# A nanobody against very short patch repair endonuclease

The surface this nanobody covered on the bacterial very short patch repair endonuclease had two parts: a loop containing histidine, glycine and proline, and an adjoining helical face where arginines stood among small residues. Nothing was tested at the bench, so the structures and all effects on binding are a model's predictions.

Target sequence: MADTFSAEQRSEIMRRVRGRDTSAEWRLRRALWARGLRGYRIDSRRLPGRPDAAYSRWKLAIFVDGCFWHGCPDHCRMPNSNRAYWEAKIGRNIARDRRTDAELASMGWRVLRIWEHEVKADPAAAAMKAERALRRQKAILHSK

Starting nanobody: EVQLVESGGGLVQAGGSLRLSCVASGIKHSINAYAWYRQPPGNERDWVATIVFSVIEYADSVKGRFTVSRDNAKNTLYLQMNSLEPEDTATYYCWDRYSDIWGQGTLVTVSS

Modelled complex:
């Protein structure tokens, strides 16, 4: 007997949930560069949650939240079968995001989370959100 | 449009209890991911607790003293706060993850 999902279905699901280098992350990074918001790091393994872009000087961490694993109501299409299993897995990811944000905050970092679909729809607008967050951080740190 | 209204704050003696409510309206989505945050005077907002489906997590500083619950029929989130300490003094906010909407906040003052 096959489990709840076929091998092909399981492979597709795992592809959707893998990887830091999706097209949304690259679109955001290009938009950041185009706005002159350079100087970020893209592989900050020392930071909780491994932000998709990190500005260490200004302590701003940016995550692009994948719509499936981070529970976007418009785009998180859970399989109908085995619903409790998927709710528990996705629910833990969403709850962990809050703990990750708190860990970063305790280290003095501000966190900006942008949905994958927002970045794909309008990378320039997503970069503007990052610019506003950077301005806020610069103001806070300069007041020191 | 999502709106969140907190209530139940007030002045309480150390060791006392309060129950906060957050009434949500305008919810259009099947995923319910809410959190409680608090902002002590002069400080940044701190995460307190999260509820997503049946998954509940608490910050270490409140674990064992605070309890989150939800009444879906009333679209209301609750925060039961027991064994309150002066360090719990803050404005408490509920937050909707999807819309990134915050309530106006309700002030809790714990006196020694």
């Amino acid at each position: 007997m096959a489990d709840t999902f076929s091998a092909e279905q399981r492979s597709e699901i795992m592809r959707r949930v893998r990887g830091r280098d999706t097209s949304a992350e690259w679109r955001l990074r290009r938009a950041l560069w185009a706005r002159g918001l350079r100087g970020y790091r893209i592989d900050s393994r020392r930071l909780p949650g491994r932000p998709d872009a990190a500005y260490s000087r200004w302590k701003l961490a940016i995550f692009v939240d994948g719509c499936f694993w981070h529970g976007c109501p418009d785009h998180c299409r859970m399989p109908n079968s085995n619903r409790a299993y998927w709710e528990a897995k996705i629910g833990r990811n969403i709850a962990r995001d809050r703990r990750t944000d708190a860990e970063l905050a305790s280290m003095g970092w501000r966190v900006l989370r942008i949905w994958e679909h927002e970045v794909k729809a309008d990378p320039a607008a997503a970069a503007m959100k990052a610019e506003r967050a950077l301005r806020r951080q610069k103001a806070i740190l300069h007041s020191k | 449009e999502v709106q969140l209204v907190e209530s139940g704050g007030g002045l309480v003696q150390a060791g006392g209890s309060l129950r906060l409510s957050c009434v949500a309206s305008g919810i259009k989505h099947s995923i319910n991911a809410y959190a409680w945050y608090r902002q002590p005077p002069g400080n940044e907002r701190d995460w307190v607790a999260t509820i997503v489906f049946s998954v509940i997590e608490y910050a270490d500083s409140v674990k064992g003293r605070f309890t989150v619950s939800r009444d879906n029929a009333k679209n209301t989130l609750y925060l039961q706060m027991n064994s309150l300490e002066p360090e719990d003094t803050a404005t408490y906010y509920c937050w909707d993850r999807y819309s990134d909407i915050w309530g106006q906040g309700t002030l809790v003052t714990v006196s020694s």

Numbering runs sequentially along each chain and follows no antibody scheme. At the start, the binder's CDR1 lay against the target loop around G71 and P73. CDR2 and framework residue W47 covered the target's helical face from E87 to A102, and CDR3 reached both surfaces. Each round was compared with the template, meaning the best design up to that point.

## CDR2 and CDR3 around the target's arginines

Round 1 combined F53W+R97A, and the predicted effect was strongly negative. In the template, binder F53 rested on target M78, E87 and G91. Binder R97 formed a salt bridge with target D65 and lay against W115, although it also sat near the like charge of target R98. The variant had no reliable pose, so either the larger ring or the missing arginine could have been responsible.

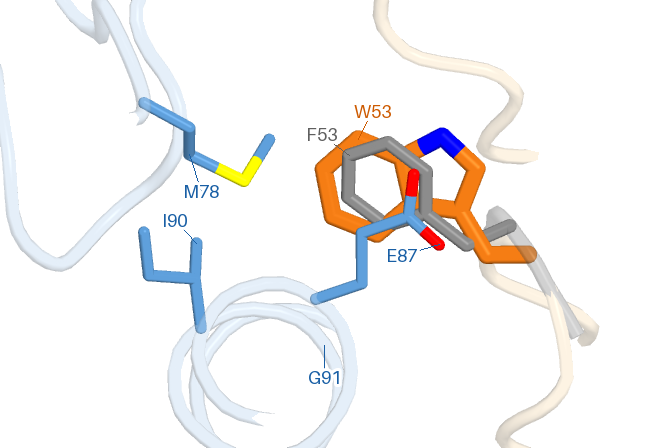
F53W beside target M78, E87, I90 and G91, with the old side chain gray, the new one orange and target residues blue. In every panel, a dashed line is a polar contact in that particular model; the description keeps to bonds found in a majority of the models.

With E57R in round 2, the nanobody was much less likely to bind, by the model. Binder E57 had touched target A95 and paired with target R99. No dependable complex emerged after the change, probably because reversing the charge turned an attraction into repulsion on an already positive surface.

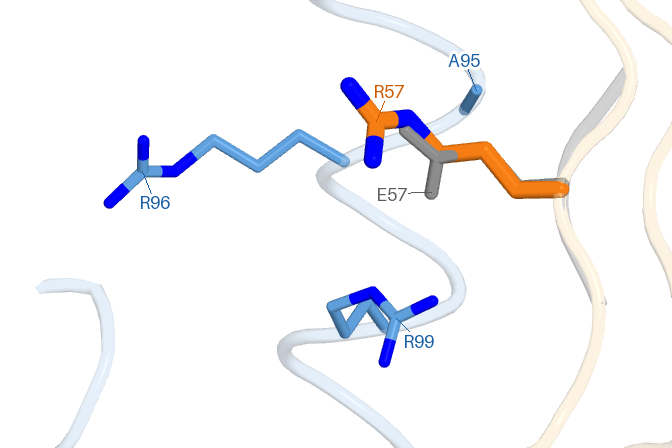
E57R laid onto the earlier pose, with target A95, R96 and R99.

Round 3 tried R97W alone, and predicted affinity was far lower. Tryptophan might seem a natural neighbor for target W115, and it removed a positive charge near target R98, but the model could not place this variant with confidence. The binder arginine's flexible reach and polar tip, then paired with target D65, apparently outweighed that repulsion.

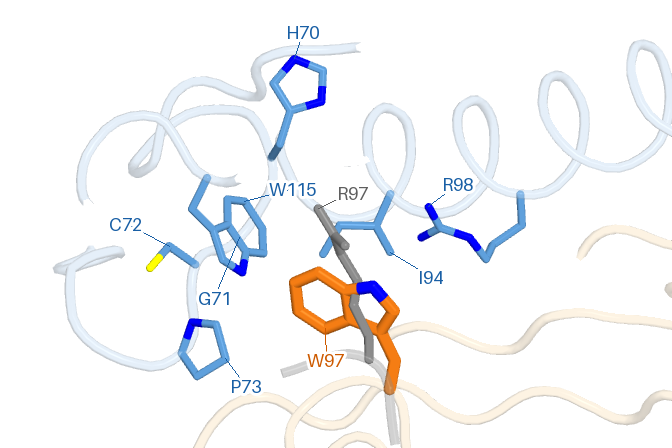
R97W with the target's H70 to P73 loop, I94, R98 and W115.

## CDR1, CDR3 and the target loop

S30R, in round 4, was predicted to be beneficial and became part of the template. Neither serine nor arginine at this CDR1 position held a steady contact with the target. Elsewhere, binder K63 no longer sat close to target R99, which may have eased some repulsion, but the contacts offered no direct explanation for the gain.

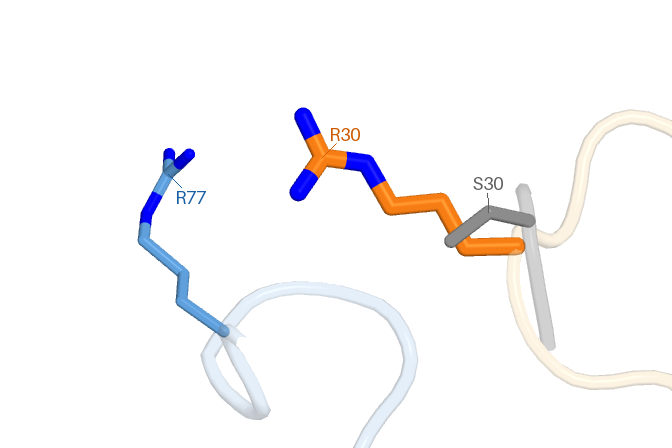
S30R near target R77.

Round 5 brought T50P+R97G, a pair predicted to be very harmful. Binder T50 had lain against target A95 and R98, and binder R97 still had its bridge to target D65. The variant yielded no trustworthy pose. Proline could have distorted the strand leading into CDR2, while glycine removed the arginine side chain entirely, and the round could not separate the two.

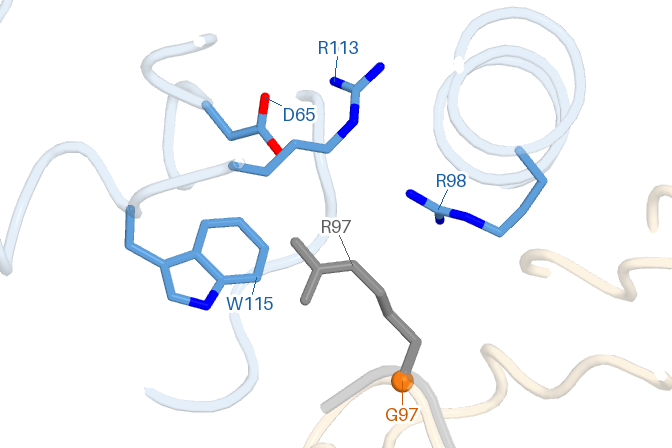
R97G superposed on the earlier pose, with target D65, R98, R113 and W115.

For I31P in round 6, the predicted effect was negative. In the template, binder I31 nestled against target G71, C76 and M78, whereas proline kept no consistent contact. Losing that nonpolar patch was a plausible cost, though proline's constraint on the CDR1 backbone may also have mattered.

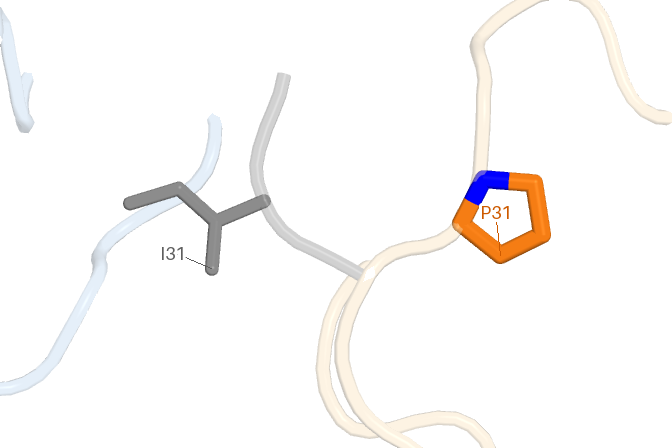
I31P with the old binder laid onto the new pose and no target residue near enough to draw.

Round 7 paired I31E+Y98E and was predicted to be about neutral, so the template stayed. Binder E31 lost the isoleucine's contacts. Binder Y98 had hydrogen-bonded to the backbone of target H70 and G71 and touched G71, P73 and W115, but the glutamate touched only P73.

The pose also shifted. Binder R97 left target D65 and took over the hydrogen bonds to H70 and G71, while binder K63 came back near target R99. Gains and losses may have cancelled, which suggested that the I31 contacts could be spared when something else compensated.

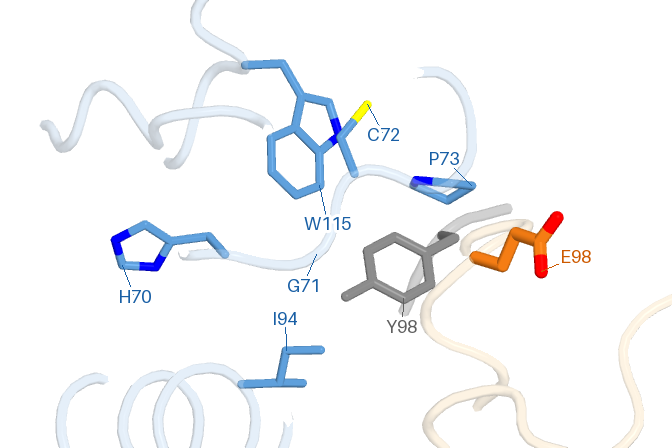
Y98E against target H70, G71, C72, P73, I94 and W115.

V52F+R97F followed in round 8, with much lower predicted affinity. Binder V52 had fitted against target G91 and I94, and binder R97 had paired with target D65. The model found no convincing arrangement with the two rings. Crowding at position 52 and loss of the arginine's polar tip were both reasonable suspects.

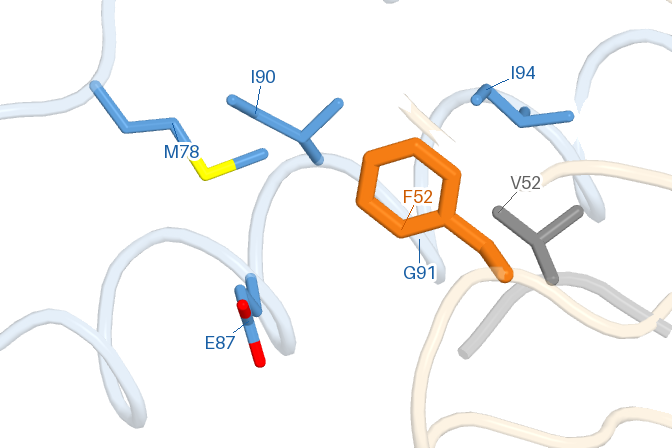
V52F among target M78, E87, I90, G91 and I94.

In round 9, N32I+Y98N made the nanobody much more likely to bind, by the model, and both changes were carried forward. Binder position 32 had no steady target contact before or after. Binder N98 touched just target P73, giving up the tyrosine's hydrogen bonds. Binder R97 again traded target D65 for the backbone of H70 and G71, and this time also settled against target I94.

An arginine tip is well suited to donating hydrogen bonds to backbone carbonyls, and removing the tyrosine may have opened that site to it. However, a similar switch in round 7 had brought no net gain. Keeping binder I31, avoiding an extra charge, or an indirect effect of I32 could have made the difference, and neither change was tested alone.

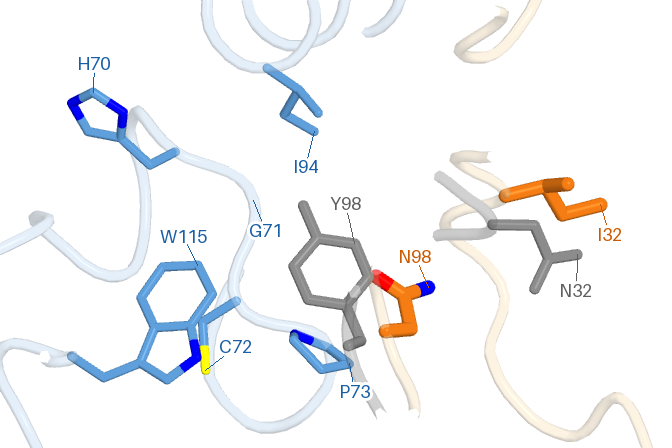
Y98N and N32I, with the target's H70 to P73 loop, I94 and W115.

Round 10 introduced F53Y+R97D, which was predicted to be strongly deleterious. Binder Y53 touched target M78 and E87 just as phenylalanine had. Binder D97 formed a salt bridge with target R98 but lost the arginine's contacts with H70, G71, I94 and W115. CDR1 also let go, with binder H29 leaving target P73 and binder I31 leaving G71 and C76. The new charge pair apparently could not replace that hold on the loop, although a cost from the tyrosine could not be excluded.

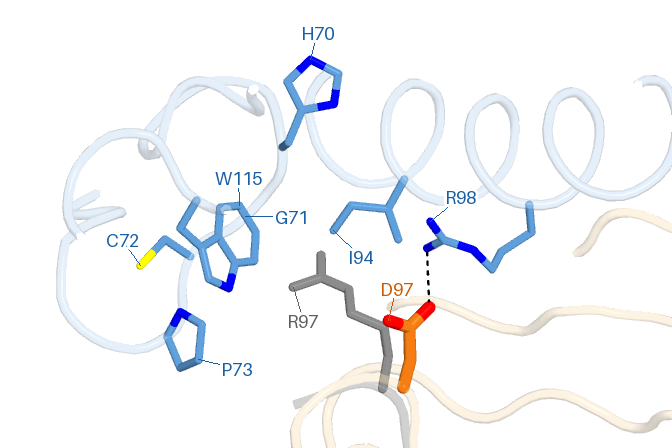
R97D with the target's H70 to P73 loop, I94, R98 and W115.

## CDR2 along the helical face

The predicted effect of T50R+E57R, in round 11, was sharply negative. Binder T50 had sat against target A95 and R98, and binder E57 had bridged to target R99. No credible pose remained. Two more positive charges facing these arginines probably caused repulsion, but E57R had been very damaging alone, so this said little about T50R itself.

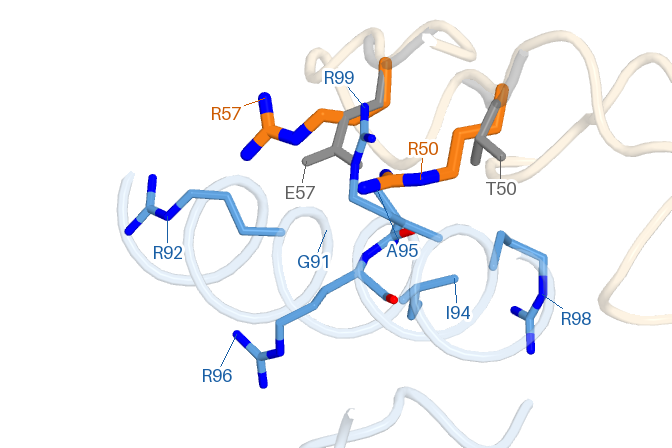
E57R and T50R laid onto the earlier pose, with target G91, R92, I94, A95, R96, R98 and R99.

Y58N in round 12 was predicted to be harmless, with no real gain, and was not kept. Both residues hydrogen-bonded to target R99 through the binder's backbone. A main-chain bond does not need a particular side chain, which likely explained the tolerance.

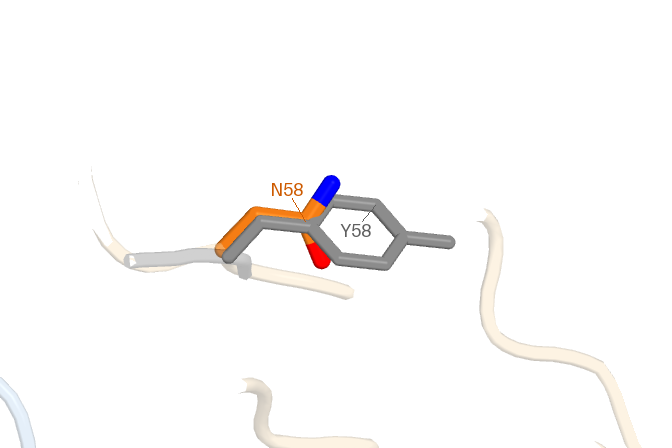
Y58N, with no target residue close enough to be shown.

Round 13 tested V52Y, and binding became far less likely in the model. The valine's contacts with target G91 and I94 gave way to an uncertain pose. Glycine lets a neighbor approach a helix closely, and a tyrosine ring was probably too large for that fit.

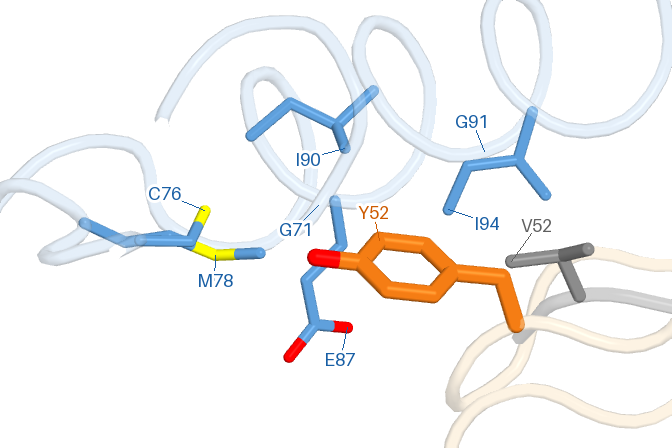
V52Y among target G71, C76, M78, E87, I90, G91 and I94.

V52Q, in round 14, was predicted to be highly deleterious. Again the fit against target G91 and I94 was lost with no reliable pose to replace it. Glutamine is slimmer than an aromatic ring, but longer and more polar than valine. Taken together, the replacements at binder position 52 suggested a site suited to a short, nonpolar side chain.

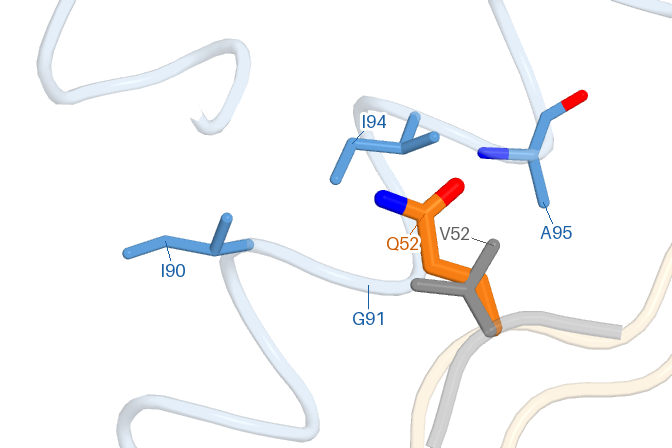
V52Q superposed on the earlier pose, with target I90, G91, I94 and A95.

Round 15 made the change E57D, which was predicted to be helpful and joined the template. Binder D57 kept the salt bridge to target R99 and dropped the contact with A95. Aspartate is one methylene shorter and may have held the charge in place with less flexibility. Alongside E57R, this pointed to the negative charge as the important feature.

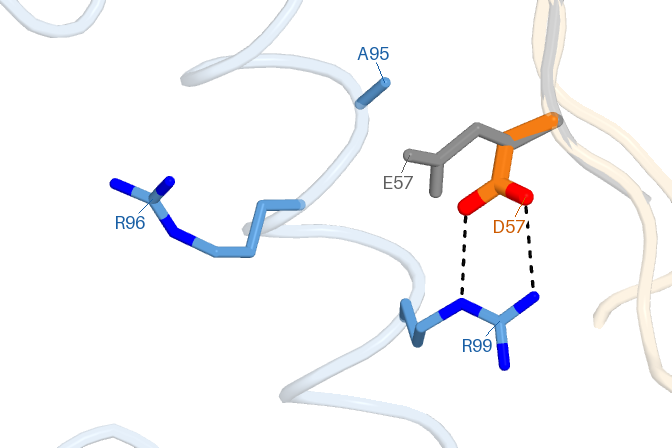
E57D beside target A95, R96 and R99.

## The two ends of CDR3

With W95T+N98S in round 16, predicted affinity was much lower. Binder W95 had lain against target R98, a contact that threonine did not maintain. Binder S98 still touched target P73 and added a backbone hydrogen bond with W115. Meanwhile, binder R97 came against target R98 and lost its bond to H70, and binder I31 left target G71 and C76. Removing a broad ring from beside the target arginine may have unsettled the interface, but the serine could have contributed too.

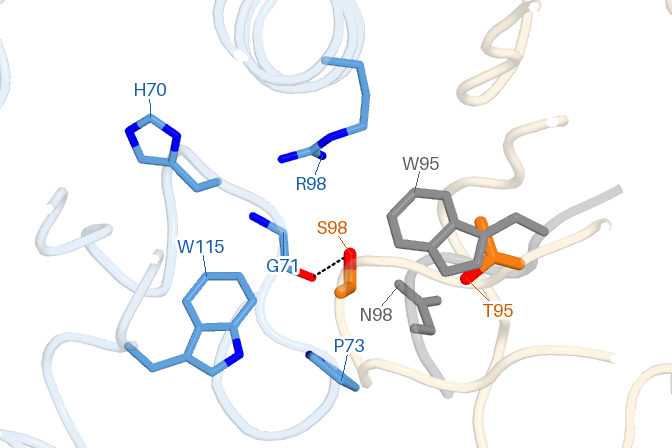
N98S and W95T, with target H70, G71, P73, R98 and W115.

## What this surface favors

The best design overall came from round 15 and carried S30R+N32I+E57D+Y98N. Its modelled interface was confident, and it was predicted to bind much better than the starting nanobody.

Final nanobody: EVQLVESGGGLVQAGGSLRLSCVASGIKHRIIAYAWYRQPPGNERDWVATIVFSVIDYADSVKGRFTVSRDNAKNTLYLQMNSLEPEDTATYYCWDRNSDIWGQGTLVTVSS

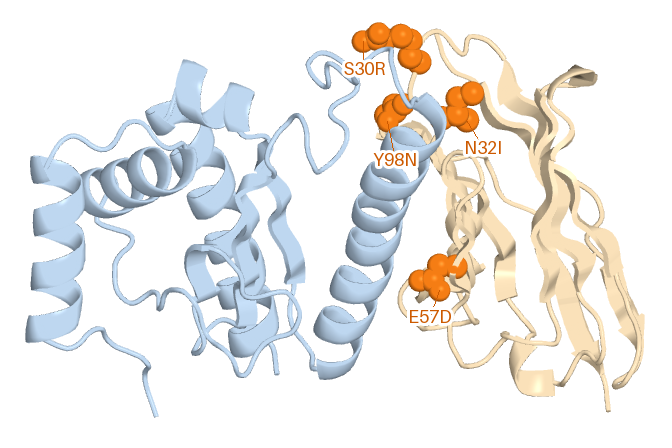
The final complex, with the target pale blue, the binder pale orange and side chains that differ from the start as orange spheres.

On the helical face, the predictions favored a short, nonpolar side chain at binder position 52, against target G91 and I94, and an acid at 57, preferably aspartate, facing target R99. Binder D60 also paired with R99 in the final complex. Binder W47, T50, F53, V55 and W95 supplied the remaining packing, though none was changed alone. Position 58 contributed through its backbone and tolerated asparagine.

At the target loop, the predictions favored arginine at binder position 97, reaching the backbone of H70 and G71 and lying against I94 and W115. They preferred the smaller N98 beside it, in combination with I32, while binder H29 and I31 covered target P73, G71 and C76. Binder R30 was favored for unclear reasons, despite ending up near target R83.

The changes to avoid, by the model, were a positive charge at binder position 57, a long or bulky residue at 52, proline at 31, and replacement of R97. Every variant without that arginine fared much worse, even the one that gained a salt bridge in its place.